# Side-chain changes at the interface of an antibody Fv and a DUF2283 protein

Target, a DUF2283 domain-containing protein from Planctomicrobium piriforme: MNFDRASGQMVANDIDGNEYILDWVETIRQDDHPGKLLKASSIVIFRDSMGRVIGVELIEPDVFALCESGRTIYFTSGDNPSAWM

Starting antibody Fv: VH: DVQLQESGPSLVKPSQTLSLTCSVTGDSITRGFWSWIRKFPGNRLEYMGFVNPKGETGYNPSLKSRISITRDTSKNQYYLDLNSVTTEDTATYYCANTWLGYWGQGTLVTVSA VL: DIVLTQSPATLSVTPGNSVSLSCRASQSILNSLHWYQQKSHESPRLLIKYASILESGIPSRFSGSGSGTDFTLSINSVETEDFGMYFCQQDYDSISTFGGGTKLEIK

This is the structural model for those sequences.
């Protein structure tokens, strides 16, 4: 069984120029029964530099919102997770 | 394939510093979070701390300032120093990247006079 | 500090029967709860990640459920190779914690 497991580090900035470095791991929600393989939704888990789980919502391919603060952050470099979100 | 291997002494005297090395192959320690975890006699697991991609660390408060985790990115190794050990520090020590499910083989360290 | 309480401490079971293991968190950890198996003299083996997602290569008789504070690992039709220790782990916070473990042993 080959599970699609993507991971990376995203660098993004908010409008005030604050930089956010977030590590992320994609995991596939999949009910893997014999003879049955459904295309599953993916979830992406984001963590800050101290390893704490951070809520992140996709707005557009290069634009995200931090769930706790509501701040918008813009992808600038690294590994963009939007294709799995 | 990612492999982690612990190395260091198996016997340490009380009050000394326990020093261990984790050698990593198959992935760079500059990517993700790399940790030390120990298992005491009686099967209790304790997460000790981590080093992140920037080389910053976070430590279990129960170990206070006795613990230090460092790394050498040119050797793809990271290290544990635990100061002022007592017999209560006797445990099997693992290096791990638990986000990706990778664990070393573990090394038993006995603290005994 | 997020405390994980596993129960029971020991489960005795005849192969072929099914069991459920409990892990309860002292505060909500959403779905950031993982289950490990550890046999004597081996490293922990990840079974279930994020409460319910089966790790690659793990038999389908293992399943996980729950969210928030109450989590369950289920083993349907226990096989002889399943005996050993089972731990839950949370990595919701910066410093991870583990439950005290459940020993699964032959009846």
């Amino acid at each position: 069984m080959n599970f699609d497991r993507a991971s990376g580090q995203m660098v993004a900035n908010d409008i005030d120029g604050n930089e956010y470095i977030l590590d992320w791991v994609e995991t596939i929600r999949q009910d893997d029964h014999p003879g049955k393989l459904l295309k599953a939704s993916s979830i992406v888990i984001f963590r800050d530099s101290m390893g704490r789980v951070i809520g992140v919502e996709l707005i557009e391919p290069d634009v995200f919102a931090l769930c706790e603060s509501g701040r918008t952050i813009y992808f600038t470099s690294g590994d963009n997770p939007s294709a799995w979100m | 394939d990612v492999q982690l291997q612990e190395s260091g002494p198996s016997l340490v005297k009380p009050s000394q510093t326990l020093s261990l090395t984790c050698s990593v192959t198959g992935d760079s320690i500059t990517r993700g979070f790399w940790s030390w975890i120990r298992k005491f006699p009686g099967n209790r697991l304790e997460y000790m701390g981590f080093v992140n991609p920037k080389g910053e660390t976070g430590y279990n408060p129960s170990l206070k300032s006795r613990i230090s985790i460092t790394r050498d990115t040119s050797k793809n190794q990271y290290y544990l120093d635990l100061n002022s050990v007592t017999t209560e520090d006797t445990a099997t020590y693992y290096c791990a990247n638990t986000w990706l499910g990778y664990w070393g083989q573990g090394t038993l360290v006995t603290v005994s006079a | 500090d997020i405390v994980l309480t596993q129960s029971p401490a020991t489960l005795s079971v005849t192969p072929g029967n099914s069991v459920s293991l409990s892990c309860r968190a002292s505060q909500s950890i959403l779905n950031s709860l993982h289950w490990y198996q550890q046999k004597s003299h081996e490293s922990p083996r990840l079974l279930i990640k994020y409460a319910s997602i089966l790790e690659s290569g793990i038999p389908s008789r293992f399943s996980g459920s729950g969210s928030g504070t109450d989590f369950t690992l289920s083993i349907n039709s226990v096989e002889t190779e399943d005996f050993g220790m089972y731990f839950c782990q949370q990595d919701y916070d910066s410093i991870s914690t583990f439950g005290g473990g459940t020993k699964l042993e032959i009846k």

The site spans target strands bearing Thr27, Ile45 and Arg47 and a loop running from Ser49 to Val53. The light chain covers the strand residues, and both antibody chains meet Arg47 and the loop. Residues are numbered sequentially along each chain rather than by an antibody convention.

All structures and effects described here come from computation, and none is measured experimentally. Each mutant is compared with the template, the best design up to that point.

## 1. Light-chain Tyr50 to Ser

Changing light-chain Tyr50 to Ser, in CDR-L2, is computed to be unfavorable. The tyrosine lies against target Thr27 and Ile45, whereas the mutant cannot be placed reliably. Serine is probably too small to cover these branched side chains.

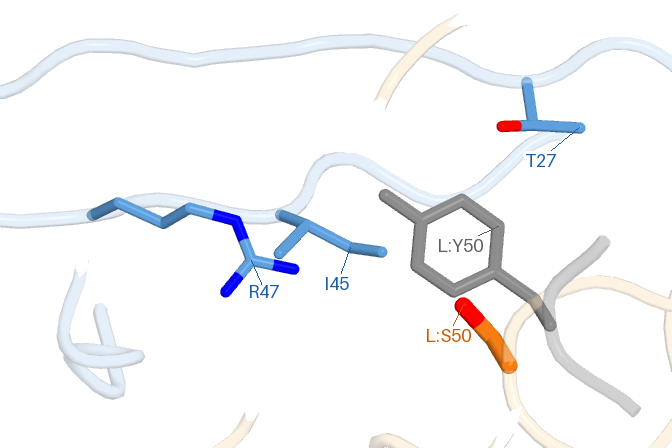
Light-chain Tyr50 (gray) to Ser (orange), with target Thr27, Ile45 and Arg47 in blue. Each close-up shows one of several predicted models, with close polar atoms joined by dashes; some don't hold up in repeat predictions, and the text doesn't count them.

## 2. Light-chain Tyr50 to Glu

Light-chain Tyr50 to Glu is also computed to be unfavorable, and its binding position is uncertain. Although longer than serine, glutamate carries a charge that presumably suits target Thr27 and Ile45 less well than a ring does.

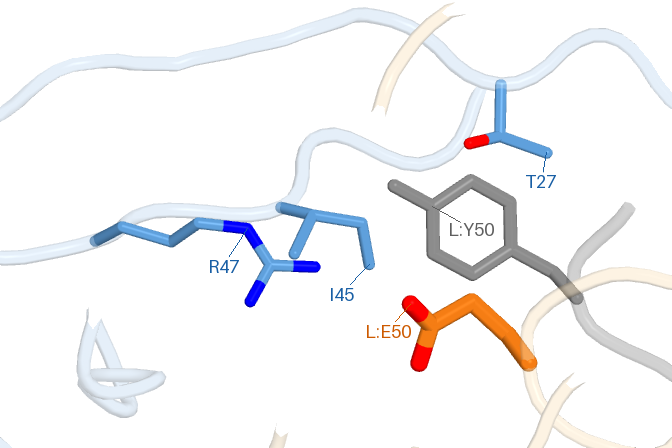
Light-chain Tyr50 to Glu, beside target Thr27, Ile45 and Arg47.

## 3. Light-chain Tyr92 to Leu

In CDR-L3, light-chain Tyr92 to Leu is computed to be strongly unfavorable. Tyrosine rests on target Val53, and their backbones share a hydrogen bond. No dependable complex emerges with leucine, which could in principle make the same bond, so the ring itself appears to matter.

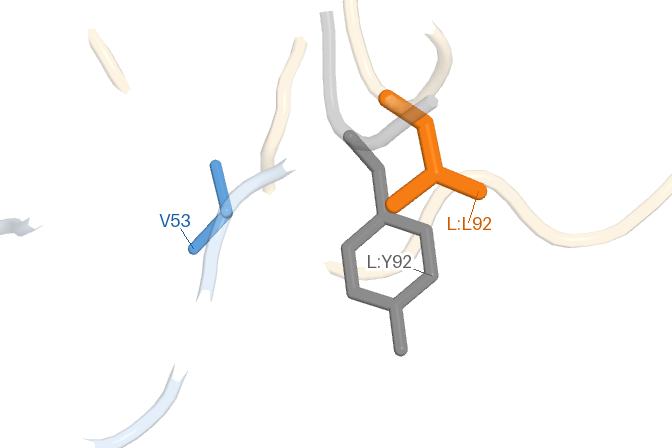
Light-chain Tyr92 to Leu, with target Val53.

## 4. Heavy-chain Asn52 to Tyr

The computed effect of heavy-chain Asn52 to Tyr, in CDR-H2, is very unfavorable. Asparagine hydrogen-bonds to the backbone of target Ser49, while the mutant lacks a well-defined placement. A bulky ring may not fit so close to the loop.

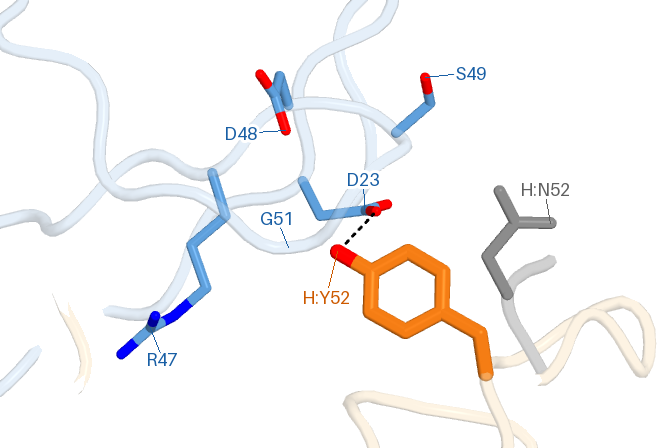
Heavy-chain Asn52 to Tyr, near target Asp23, Arg47, Asp48, Ser49 and Gly51.

## 5. Light-chain Ser94 to Glu

Light-chain Ser94 to Glu, in CDR-L3, is computed to be highly unfavorable. Serine touches target Met50 and hydrogen-bonds to its backbone. The mutant's placement is unreliable, perhaps because a carboxylate needs more room and cannot donate a hydrogen bond.

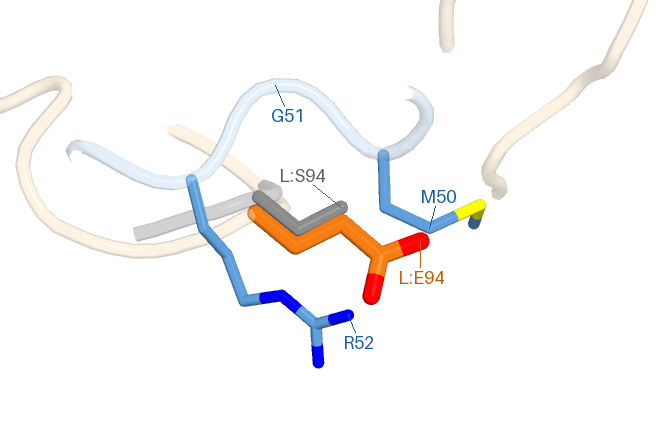
Light-chain Ser94 to Glu, overlaid on the template's pose, with target Met50, Gly51 and Arg52.

## 6. Light-chain Ile53 to Gln

Changing light-chain Ile53 to Gln, in CDR-L2, is computed to be strongly favorable, and this mutant becomes the template. Isoleucine only grazes target Thr27, Ile28, Arg29 and Ile43. Glutamine settles against Thr27 and hydrogen-bonds to the Ile28 backbone, a bond that no hydrocarbon side chain can make and a likely source of the gain. The Fv also shifts, bringing light-chain Tyr50 onto target Val25 and ending the packing of light-chain Ser94 against target Met50.

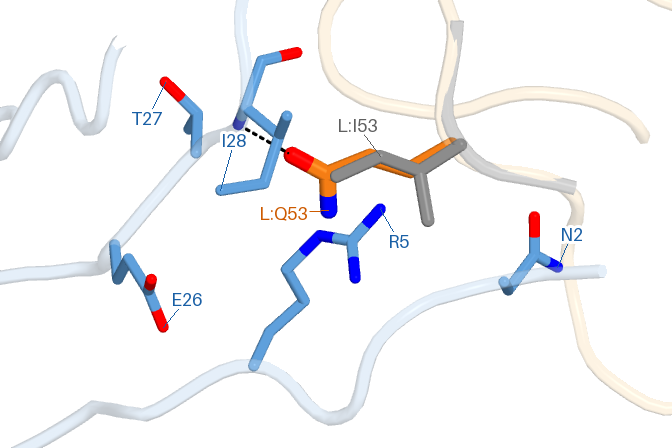
Light-chain Ile53 to Gln, with the old binder overlaid on the new pose, near target Glu26, Thr27 and Ile28.

## 7. Light-chain Gln53 to Arg

Light-chain Gln53 to Arg is computed to be very unfavorable. Glutamine's contacts with target Thr27 and Ile28 give way to an uncertain complex. Arginine also donates hydrogen bonds, but its length and charge may be ill suited to this strand.

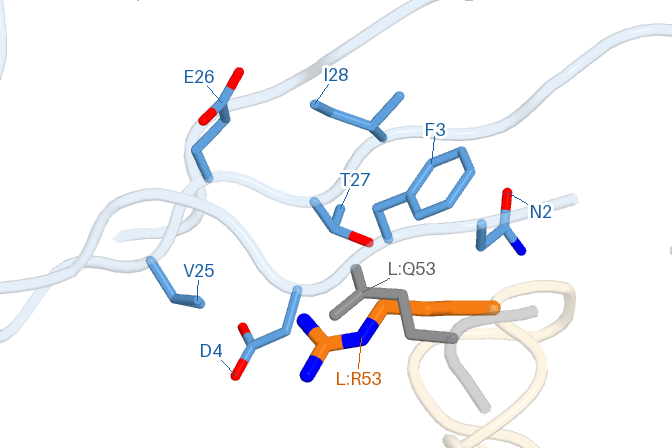
Light-chain Gln53 to Arg, with target Asn2 to Asp4 and Val25 to Ile28.

## 8. Heavy-chain Phe50 to Tyr

For heavy-chain Phe50 to Tyr, in CDR-H2, the computed outcome is strongly unfavorable. Phenylalanine makes a nonpolar contact with target Met50, and the mutant has no trustworthy placement. The added hydroxyl may be crowded or buried without a partner.

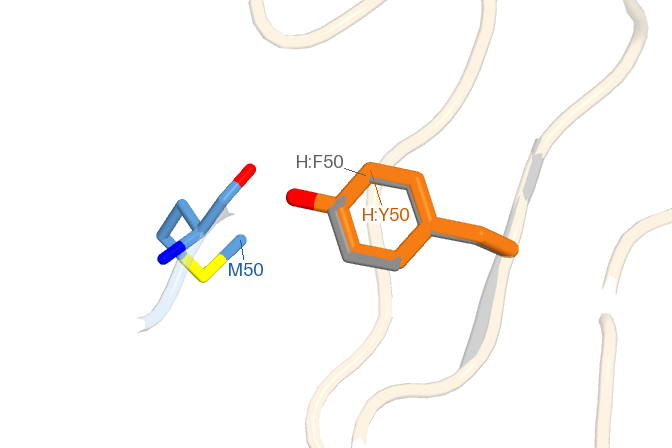
Heavy-chain Phe50 to Tyr, overlaid on the template's pose, with target Met50.

## 9. Light-chain Asn31 to Phe

In CDR-L1, light-chain Asn31 to Phe is computed to be unfavorable. A hydrogen bond to target Thr27 is exchanged for packing against target Arg29 and Ile43. The new surface apparently does not repay the lost polar contact.

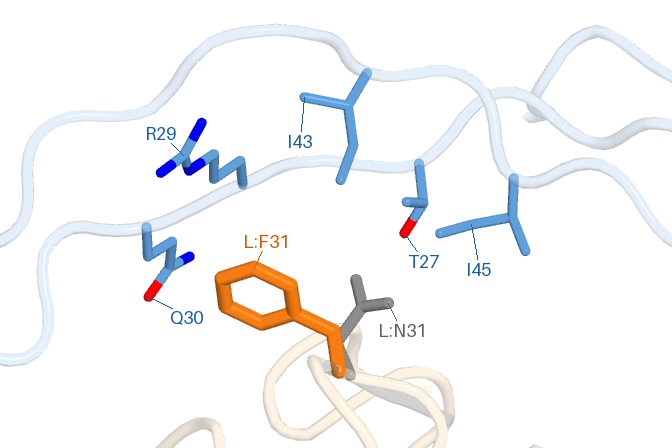
Light-chain Asn31 to Phe, among target Thr27, Arg29, Gln30, Ile43 and Ile45.

## 10. Heavy-chain Trp99 to Tyr

Heavy-chain Trp99 to Tyr, in CDR-H3, is computed to be highly unfavorable. Tryptophan lies against target Arg47 and Gly51; tyrosine keeps the first contact and hydrogen-bonds to the Gly51 backbone. Heavy-chain Lys54 gains packing with target Ile21, as does light-chain Ser94 with target Met50. However, light-chain Gln53 loses its bond to target Ile28, which may outweigh these additions.

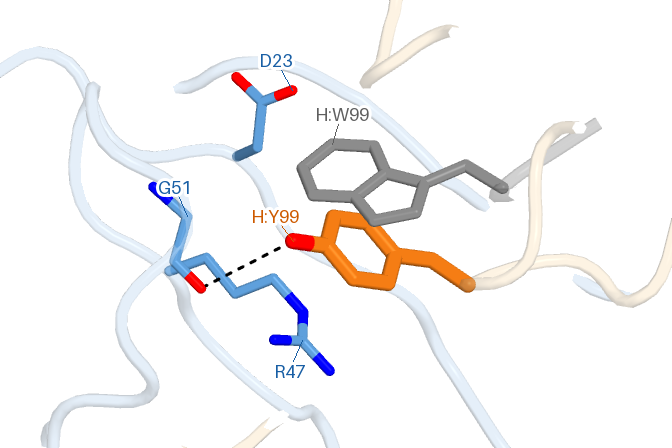
Heavy-chain Trp99 to Tyr, with target Asp23, Arg47 and Gly51.

## 11. Light-chain Leu30 to His

Changing light-chain Leu30 to His, in CDR-L1, is computed to be strongly unfavorable. Leucine merely brushes target Ile45 and Val53, yet the mutant cannot be positioned with confidence. Such faint contacts do not explain so large an effect.

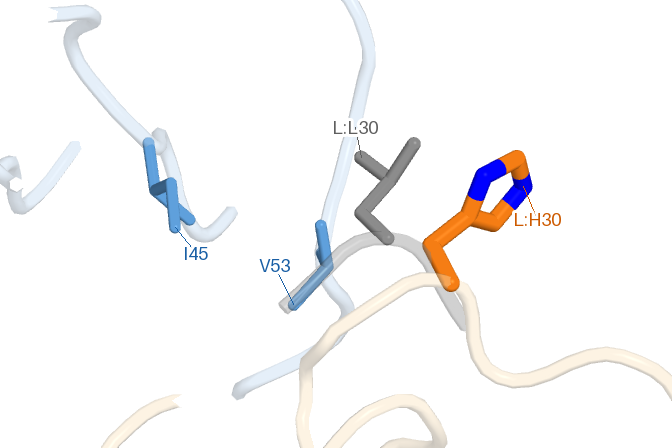
Light-chain Leu30 to His, beside target Ile45 and Val53.

## 12. Light-chain Tyr50 to Pro

Light-chain Tyr50 to Pro has a very unfavorable computed effect. In this template, tyrosine covers target Val25 and Thr27 and hydrogen-bonds to target Arg47. Proline, which yields no reliable complex, lacks the aromatic ring just as serine and glutamate do, and may also distort CDR-L2.

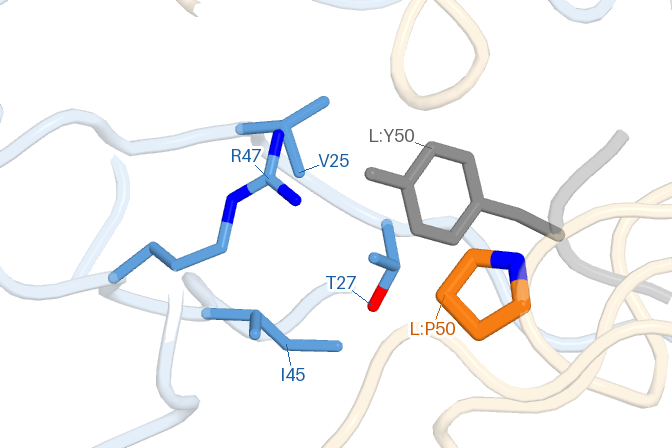
Light-chain Tyr50 to Pro, with target Val25, Thr27, Ile45 and Arg47.

## 13. Heavy-chain Asn52 to Ile

Heavy-chain Asn52 to Ile is computed to be strongly unfavorable, leaving the binding geometry unresolved. Isoleucine's side chain cannot replace the hydrogen bond to target Ser49. Together with the tyrosine mutant, this suggests a need for a compact polar group.

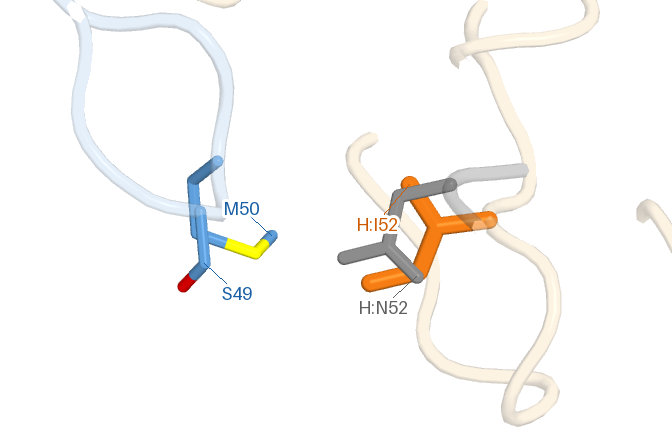
Heavy-chain Asn52 to Ile, overlaid on the template's pose, with target Ser49 and Met50.

## 14. Light-chain Gln53 to Tyr

The change of light-chain Gln53 to Tyr is computed to be highly unfavorable. The ring contacts target Thr27, Arg29 and Ile43 but lacks the bond to the Ile28 backbone, again suggesting that this bond matters more than bulk. As the Fv shifts, heavy-chain Trp99 replaces light-chain Tyr50 against target Val25, and light-chain Lys49 touches target Thr27 while approaching the like charge of target Arg5.

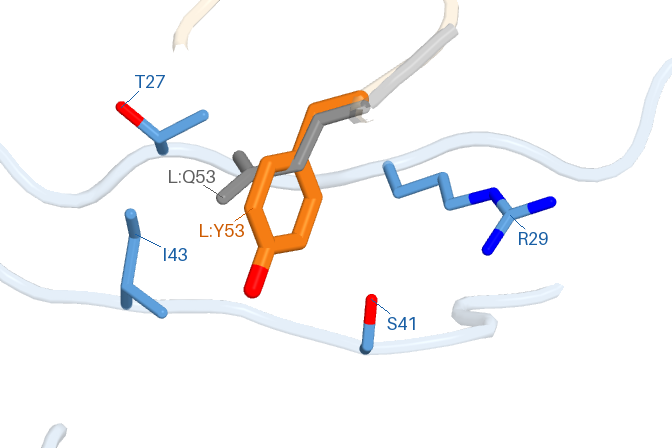
Light-chain Gln53 to Tyr, with the old binder overlaid on the new pose, near target Thr27, Arg29, Ser41 and Ile43.

## 15. Light-chain Ser32 to Val

In CDR-L1, light-chain Ser32 to Val is computed to be favorable and joins Gln53 in the template. Serine scarcely reaches target Ile45, Arg47 and Val53, whereas valine nestles against Ile45 and Val53. Its methyl groups probably suit this hydrophobic patch better than a hydroxyl. Light-chain Ser52 also gains a hydrogen bond to target Gln30.

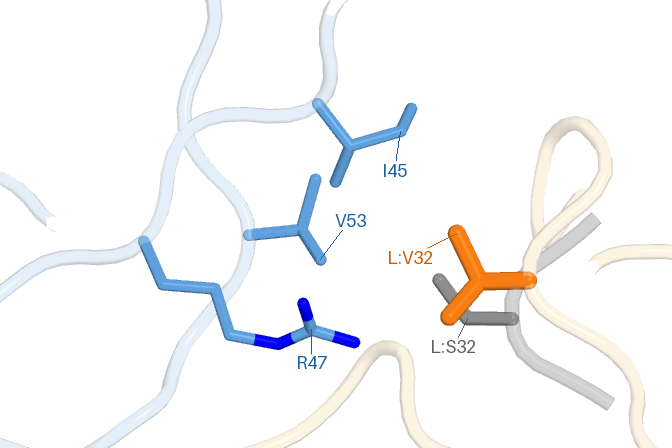
Light-chain Ser32 to Val, with target Ile45, Arg47 and Val53.

## 16. Light-chain Asn31 to Ser

For light-chain Asn31 to Ser, the computed result is very unfavorable. Serine loses the bond to target Thr27 and holds no lasting contact. Light-chain Ser52 and Gln53 lose their hydrogen bonds to target Gln30 and Ile28, and light-chain Asp91 its backbone hydrogen bond to target Arg47. Asparagine may therefore help align the wider interface.

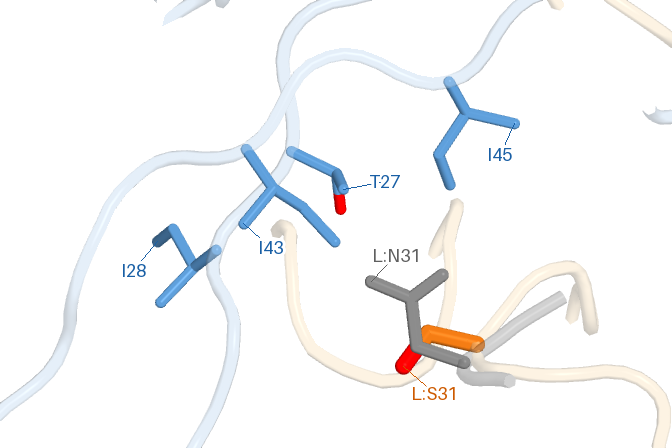
Light-chain Asn31 to Ser, near target Thr27, Ile28, Ile43 and Ile45.

## 17. Light-chain Asp91 to Gln

Light-chain Asp91 to Gln, in CDR-L3, is computed to be strongly unfavorable. Aspartate holds target Arg47 through a salt bridge and a backbone hydrogen bond. The mutant finds no convincing placement, plausibly because a neutral amide cannot preserve the charge pair.

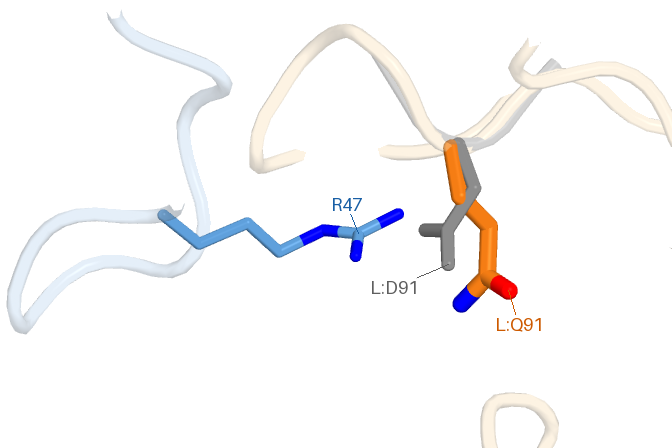
Light-chain Asp91 to Gln, overlaid on the template's pose, with target Arg47.

## 18. Heavy-chain Trp99 to Arg

Changing heavy-chain Trp99 to Arg is computed to be favorable, and the change is kept. In this template, tryptophan rests on target Asp23 and Arg47. Arginine lies against Arg47, despite their like charges, and hydrogen-bonds to the target Gly51 backbone, while heavy-chain Phe33 loses its packing with target Ser49. Tyrosine makes similar contacts here, so these alone do not explain the gain. One possible distinction is that light-chain Gln53 keeps its bond to target Ile28 in the arginine mutant.

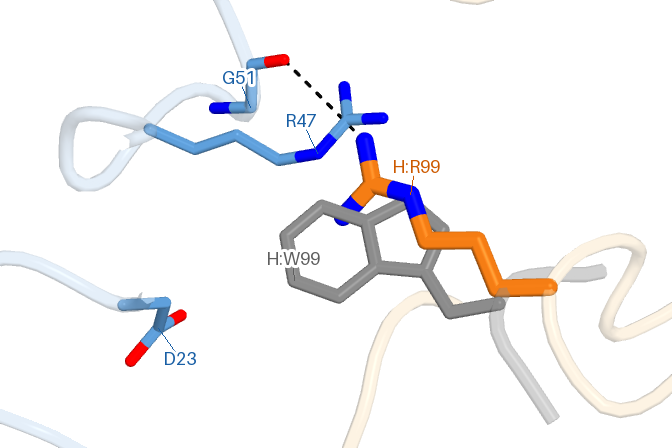
Heavy-chain Trp99 to Arg, with target Asp23, Arg47 and Gly51.

## The final design and what the target favors

The best design combines light-chain Ile53 to Gln, light-chain Ser32 to Val and heavy-chain Trp99 to Arg. Relative to the start, it is computed to be strongly favorable, and its interface is predicted with confidence.

Final sequences: VH: DVQLQESGPSLVKPSQTLSLTCSVTGDSITRGFWSWIRKFPGNRLEYMGFVNPKGETGYNPSLKSRISITRDTSKNQYYLDLNSVTTEDTATYYCANTRLGYWGQGTLVTVSA VL: DIVLTQSPATLSVTPGNSVSLSCRASQSILNVLHWYQQKSHESPRLLIKYASQLESGIPSRFSGSGSGTDFTLSINSVETEDFGMYFCQQDYDSISTFGGGTKLEIK

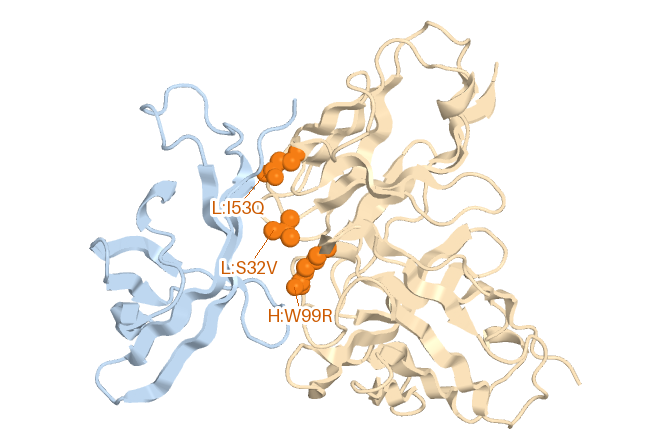
The final complex, with the target pale blue, the binder pale orange and the changed side chains as orange spheres.

Along the strands, the predictions favor an aromatic ring flanked by amides. Light-chain Tyr50 covers target Val25, Thr27 and Ile45, while light-chain Asn31 and Gln53 hydrogen-bond to target Thr27 and the Ile28 backbone, respectively. The hydrophobic patch at target Ile45 and Val53 suits a small nonpolar side chain, light-chain Val32, with light-chain Tyr92 also on Val53. Target Arg47 is best met by the negative charge of light-chain Asp91.

At the loop, the predictions favor the nonpolar ring of heavy-chain Phe50 on target Met50, the compact amide of heavy-chain Asn52 at the target Ser49 backbone, and heavy-chain Arg99 reaching target Gly51. Heavy-chain Phe33 also contacts this loop but is untested.

The predictions argue against trading hydrogen-bonding amides for bulkier or shorter groups, removing the light-chain rings, or neutralizing the salt bridge. They also disfavor a hydroxyl on heavy-chain Phe50, glutamate in place of light-chain Ser94 and histidine in place of light-chain Leu30.